Scientist: The target is Peptidase S14: MSMQAPLLGPRDFEYPAIMLSGYVDHGMYLHFRNCLSSAPQQGLVVVEIATLGGDPEIARMMGEDIRFHSDLYPDRRLVFLGKTAVYSAGATFMSFFAAENRYLARGTRLMIHERIITRDIHLEGPLSTCIASLKATLHEIEASISIQNEGFANLILGSQVSMEELLNRAPENWYLEASEAQALGLIAAVI

The starting minibinder is: SNNEILVSALAEVVKEGEDILKEISEKYKEISPDDVYLIVTIRKEEDGSLSLSVRPYHGGVEL

The predicted pose of the binder on its target:
């Protein structure tokens, strides 16, 4: 495999080895794992997904499998193909593929958003232990923000999108059409 | 970002809790901090702002 993977054309996406659709959840993860295990162990493996979102932790689990296998097996090229919609957790999953291995079908929309802590926070207890619990909660949230920003950095690496621009747009849900995503360097090409 | 606002709010609540601890040690010498019970809430308001509350109690009575 060269240091820069070859650009793929439409015929390379005719028969995706792994086809995922629907909510990003435990069921999709089990299906993904089974398909990844039985897909070709060398050469091109297209992972096709259409999703309106789901559980970001499941997306990270699937994505870490992509990263792990891509690092371990350089002769196996795992390639992302988004169709119709790649929203929220779907964009998180896509970020685990190198930009050169990300493709969107014509007309597909990508949506990037900030993971928002929307629940009210309620803590109670004796003064000294409550202060410690508050500090623990603060540290947990700071760690979560750090993880999200690391994922955003992976998504935009090598693109024309700055972290500042991403962080400004993501809280209001940032929708991108496939051609716009390509123009910004977030994906290799539209097919 | 909304998460940065939340982190700021939590840090402010921690500081307020620590200020209460200091006030008790200085002004309420007969009250042990271990006997003070805190109720802490952070609520998102309709306008998107955060409402912060740190309420100390001793013997069921708000201090």
């Amino acid at each position: 495999m060269s240091m820069q993977a070859p650009l793929l054309g439409p015929r390379d996406f005719e028969y995706p080895a792994i086809m995922l659709s629907g909510y990003v959840d435990h069921g999709m993860y089990l299906h993904f794992r089974n398909c990844l295990s039985s897909a070709p162990q060398q050469g091109l493996v297209v992972v096709e997904i259409a999703t309106l979102g789901g559980d970001p932790e499941i997306a990270r689990m699937m994505g870490e499998d992509i990263r792990f296998h891509s690092d371990l097996y350089p002769d196996r090229r795992l390639v992302f193909l988004g169709k119709t919609a790649v929203y929220s957790a779907g964009a998180t999953f896509m970020s685990f593929f190198a930009a050169e291995n990300r493709y969107l079908a014509r007309g597909t929309r990508l949506m990037i958003h900030e993971r928002i802590i929307t629940r009210d926070i309620h803590l109670e207890g004796p003064l000294s232990t409550c202060i410690a619990s508050l500090k623990a909660t603060l540290h947990e949230i700071e760690a979560s923000i750090s993880i999200q920003n690391e994922g955003f950095a992976n998504l935009i690496l090598g693109s024309q999108v700055s972290m500042e621009e991403l962080l400004n747009r993501a809280p209001e849900n940032w929708y991108l059409e496939a051609s716009e995503a390509q123009a910004l360097g977030l994906i290799a090409a539209v097919i | 970002s909304n998460n940065e606002i939340l982190v700021s709010a939590l840090a402010e609540v921690v500081k307020e809790g620590e200020d209460i601890l200091k006030e008790i040690s200085e002004k309420y010498k007969e009250i042990s901090p271990d006997d003070v019970y805190l109720i802490v809430t952070i609520r998102k308001e309709e306008d998107g702002s955060l409402s912060l509350s740190v309420r100390p109690y001793h013997g069921g009575v708000e201090l």

All structures and outcomes here come from computation, not experiment.

Does the binder mutation P33D raise, lower or preserve binding?

Colleague: It lowers predicted binding, so the starting design remains the current lead. P33 sits in a loop and only grazes the target's L127. With aspartate there, the binder cannot be placed reliably, and that faint contact doesn't explain why.

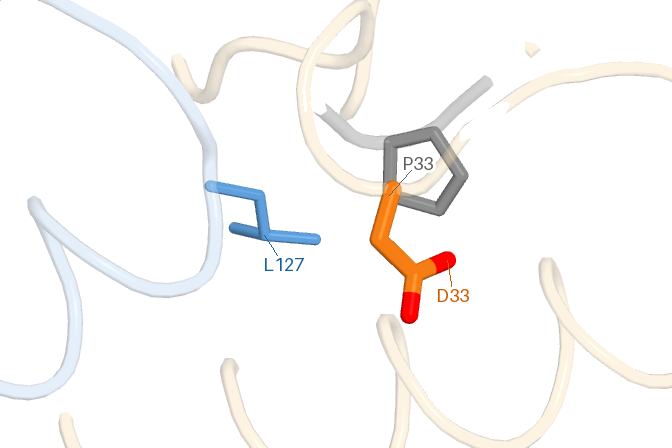
P33D beside target L127, with the old side chain gray, the new one orange and the target blue. In every panel, a dashed line is a polar contact in that particular model; the text follows the consensus of the predictions, so the two can differ.

Scientist: How would you rate V36I?

Colleague: Beneficial, the predictions say, and it becomes the current lead. Either loop residue makes a backbone hydrogen bond with target L127 and rests against it. Isoleucine's extra carbon may fit that leucine more snugly, though contacts shift elsewhere too: binder V14 trades target K135 for L138, and binder L6 leaves target I141.

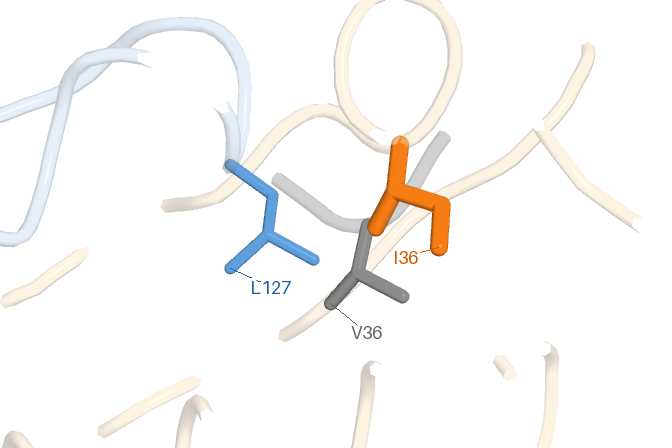
V36I next to target L127.

Scientist: Would I36M with V40S hurt the binder's grip?

Colleague: No, predicted binding holds steady, and the current lead stays. Methionine, also flexible and nonpolar, keeps the backbone bond and packing with target L127. In the binder's first strand, serine keeps valine's hydrogen bond to target L123. That bond joins two backbones, which may be why a small polar side chain is tolerated.

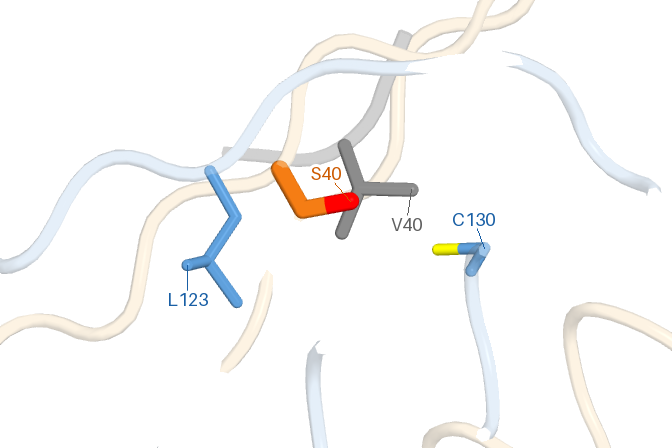
V40S with target L123 and C130.

Scientist: What does I36Y with R43Y do to binding?

Colleague: It lowers predicted binding sharply, and both mutations are dropped. In the current lead, I36 lies against target L127, while R43 on the strand forms a salt bridge with target D120. The mutant has no dependable bound structure. Tyrosine may be too bulky at 36 and cannot supply the charge at 43, but the effects aren't separated.

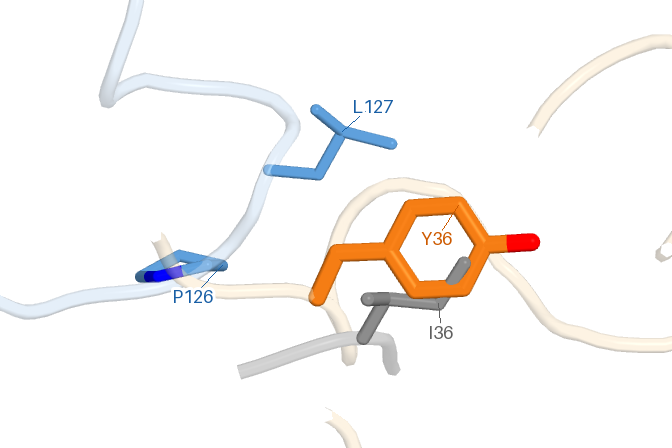
I36Y overlaid on the earlier design's pose, near target P126 and L127.

Scientist: How do you rate L38I together with V40L?

Colleague: Most likely beneficial, going by the model, and this mutant becomes the current lead. Both strand positions keep their backbone bonds, 38 to target G125 and 40 to target L123. I38 touches target L127 and C130 as leucine did, while L40 reaches target L134, which valine wasn't contacting in the previous lead. That added hydrophobic packing may help, though neither mutation is tested alone.

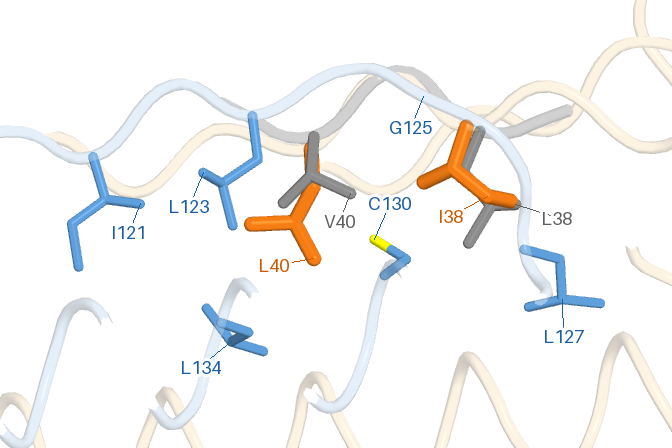
L38I and V40L among target I121, L123, G125, L127, C130 and L134.

Scientist: Would I36F weaken the hold on the target?

Colleague: Yes, it is predicted to weaken it greatly, so I36 stays. Isoleucine has its backbone bond and packing with target L127, whereas the phenylalanine mutant finds no convincing placement. This single mutation shows that being hydrophobic isn't enough here. As with tyrosine, I suspect a rigid ring fits poorly.

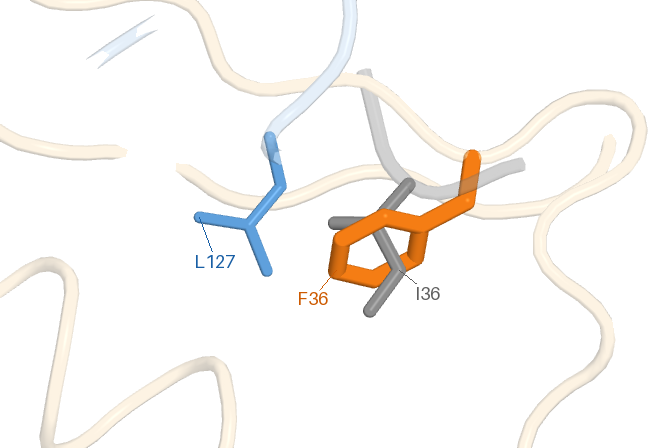
I36F superimposed on the earlier design's pose beside target L127.

Scientist: Does E45L raise, lower or preserve binding?

Colleague: It preserves predicted binding, and the current lead is unchanged. Neither glutamate nor leucine at this strand position makes lasting contact with the target, so the new hydrophobic group presumably has nothing there to bury itself against.

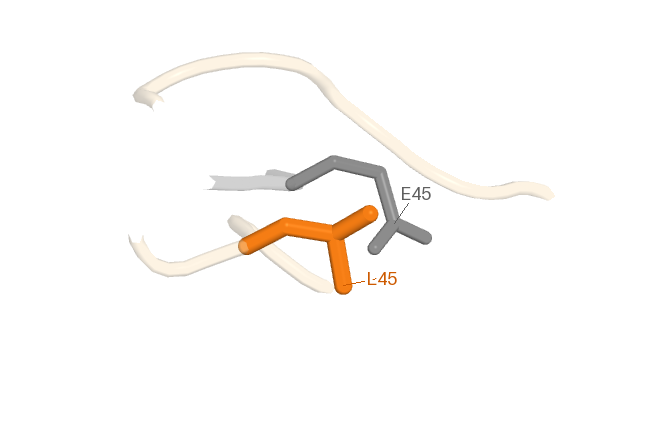
E45L, with no target residue close enough to draw.

Scientist: What's your rating of P33S with Y37F?

Colleague: Neutral in the predictions, so neither is kept. In the current lead, P33 nestles against target L127 and S128 and forms backbone hydrogen bonds with both, and serine does the same. On the strand, phenylalanine lies along target E124 and G125 just as tyrosine does, suggesting that the hydroxyl adds little.

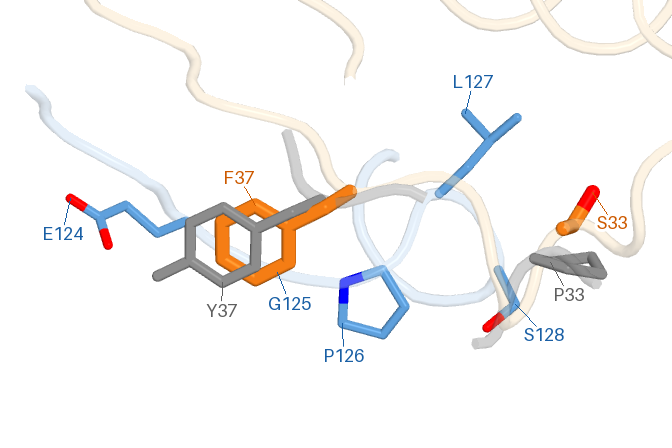
P33S and Y37F with target E124, G125, P126, L127 and S128.

Scientist: Would Y37F hurt the grip if paired with K22E?

Colleague: No, binding is expected to stay level, and the current lead stands. F37 again keeps the ring's contacts. In the binder's first helix, K22 leans on target I131, which glutamate only brushes. Binder E18 also exchanges its salt bridge with target K135 for simple packing, so that charge pair seems dispensable.

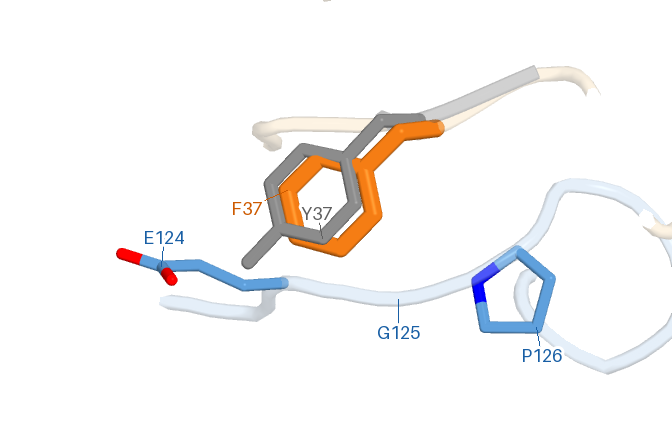
Y37F alongside target E124, G125 and P126.

Scientist: On the current lead, does P33D move binding up, down or neither?

Colleague: Neither, as computed, and proline stays. Aspartate retains the backbone bonds and packing with target L127 and S128. The same mutation is unfavorable in the starting design, where this position hardly engages the target, so its effect appears to depend on the surrounding design.

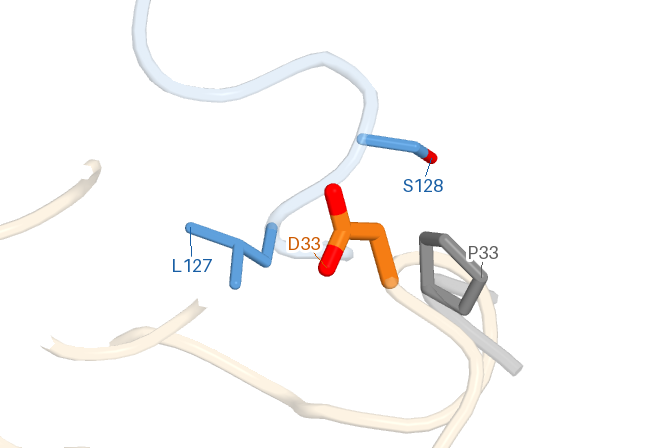
P33D beside target L127 and S128.

Scientist: How would you judge I24G with L40F?

Colleague: Very harmful, by prediction, and neither carries forward. I24 in the helix only skims target L127, while L40 bonds to the backbone of target L123 and contacts L134. The mutant's placement is too uncertain to read contacts from. Glycine could destabilize the helix, or phenylalanine could crowd the interface, or both.

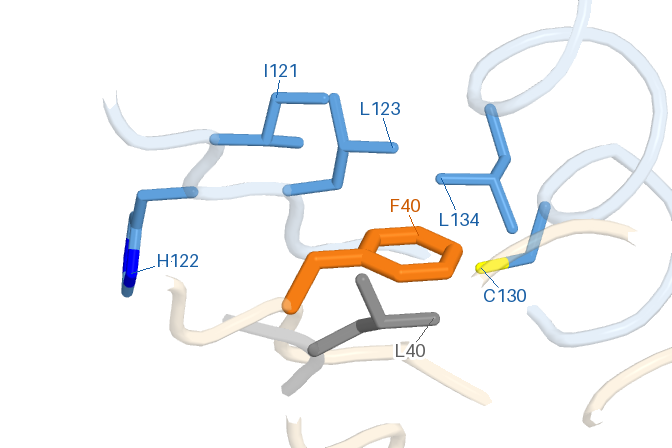
L40F overlaid on the earlier design's pose, with target I121, H122, L123, C130 and L134.

Scientist: Would E18L with R43K hurt the binder's grip?

Colleague: No, it improves predicted binding by a wide margin, making this the current lead. In the helix, E18 touches target I131 and forms a salt bridge with K135. Leucine instead lies against target I131, L134 and K135, plausibly suiting a patch where even lysine offers a long hydrocarbon stem. K43 gives up arginine's contact with target D120.

The binder's N-terminus also rearranges: N3 loses its hydrogen bonds, E4 meets target I116, I5 gains a backbone bond to target I117, and L6 meets target E114. The new leucine is a tempting explanation, but neither mutation can take sole credit.

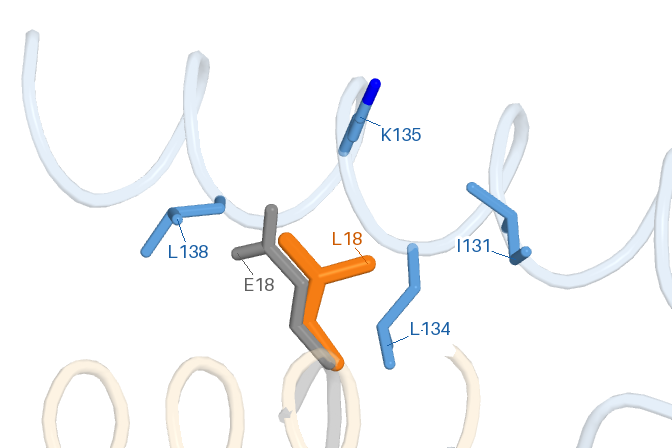
E18L with target I131, L134, K135 and L138, the old binder laid onto the new pose.

Scientist: Does L6F with I38L raise, lower or preserve binding?

Colleague: It lowers modelled binding steeply, so the current lead stays. L6, in the N-terminal loop, sits against target E114 and P171, and I38 against target L127 and C130. No trustworthy complex emerges for the mutant. Earlier designs accommodate leucine at 38, which casts suspicion on the ring at 6 without proving it responsible.

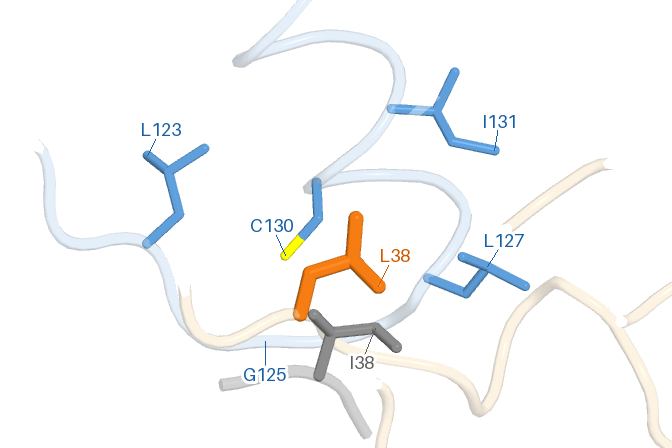
I38L superimposed on the earlier design's pose, with target L123, G125, L127, C130 and I131.

Scientist: How does I36F with I42Y rate?

Colleague: Strongly harmful in the model, and it is set aside. F36 still touches target L127 but loses isoleucine's backbone bond to it. On the strand, Y42 keeps both the backbone bond and the packing with target I121. The lost bond fits the earlier trouble with rings at 36, although a cost from Y42 can't be excluded.

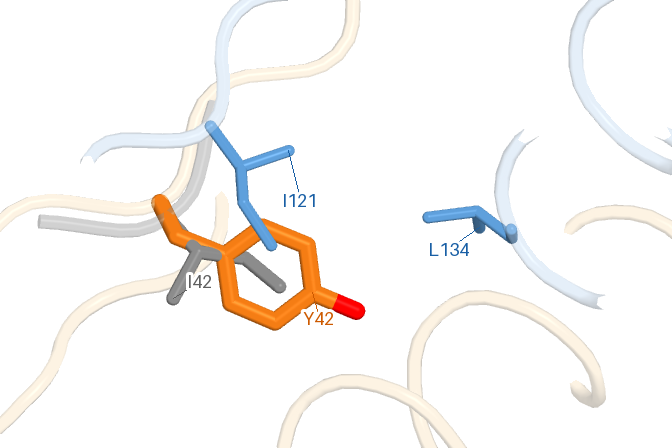
I42Y near target I121 and L134.

Scientist: Would V14M with L21I loosen the grip?

Colleague: Yes, predicted binding is much weaker, and neither helix mutation is kept. V14 contacts target L134 and L138, whereas methionine contacts K135 and L138. Isoleucine at 21 keeps target L127 and I131 but loses C130. The recently gained contacts of binder E4, I5 and L6 disappear too, so the altered shapes may change how the helix sits.

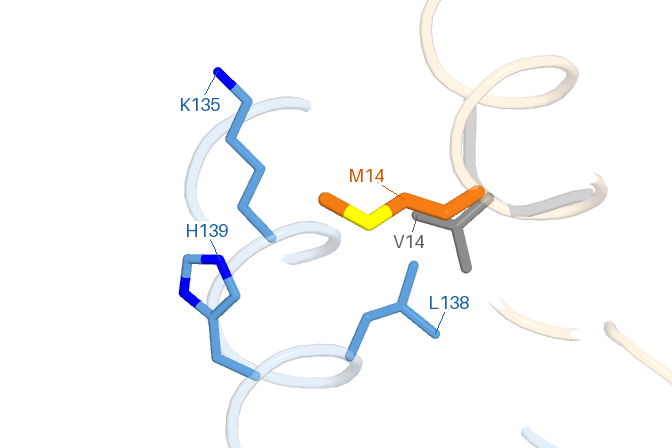
V14M with target K135, L138 and H139, the old binder laid onto the new pose.

Scientist: Is binding raised, lowered or preserved by V14A with I36A?

Colleague: Preserved, according to the predictions, which leaves the current lead in place. A14 scarcely reaches valine's partners, target L134 and L138. A36 keeps the backbone bond and contact with target L127, though binder P33 stops resting on that leucine. The contacts don't explain why trimming both side chains costs so little.

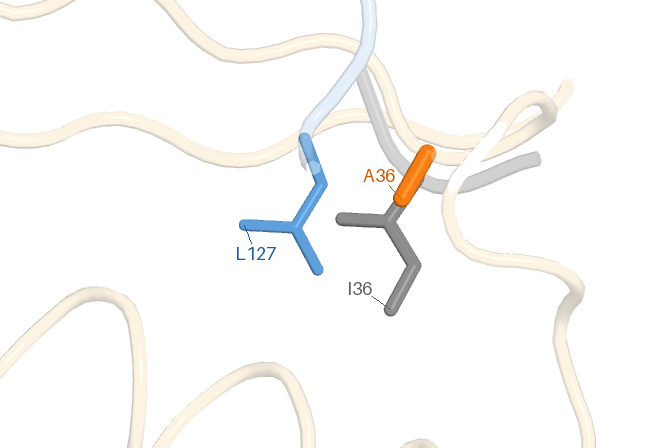
I36A beside target L127.

Scientist: Which design comes out best overall?

Colleague: The one carrying E18L, V36I, L38I, V40L and R43K. It is predicted to bind far better than the starting design, with a confidently modelled interface. Its sequence is: SNNEILVSALAEVVKEGLDILKEISEKYKEISPDDIYIILTIKKEEDGSLSLSVRPYHGGVEL

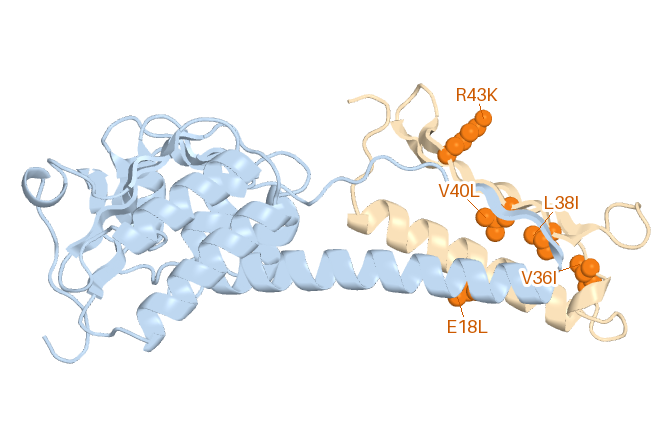
The final complex, with the target pale blue, the binder pale orange and the side chains that differ from the start as orange spheres.

Scientist: What does this target want from a binder?

Colleague: The predictions favor backbone pairing supported by hydrophobic side chains. Binder I38, L40 and I42 pair with target G125, L123 and I121, while loop positions 33 and 36 extend the backbone bonding to target L127 and S128. At the N-terminus, binder I5 and V7 bond to the backbone of target I117 and R115.

The favored helix face is aliphatic, with binder V7, L10, V14, L18 and L21 covering the target's nonpolar surface from I145 back to L127. Leucine at 18 is part of the largest predicted gain, despite replacing a salt bridge. Position 36 does best with isoleucine and tolerates methionine or alanine in the pairs tried. Positions 22, 37 and 45 accept the substitutions tried, as does 33 once its backbone is engaged.

The clearest thing to avoid is an aromatic ring at 36. The predictions also disfavor mutants with rings at 6, 40, 42 or 43, glycine at 24, or V14M with L21I, though those warnings all come from paired mutations.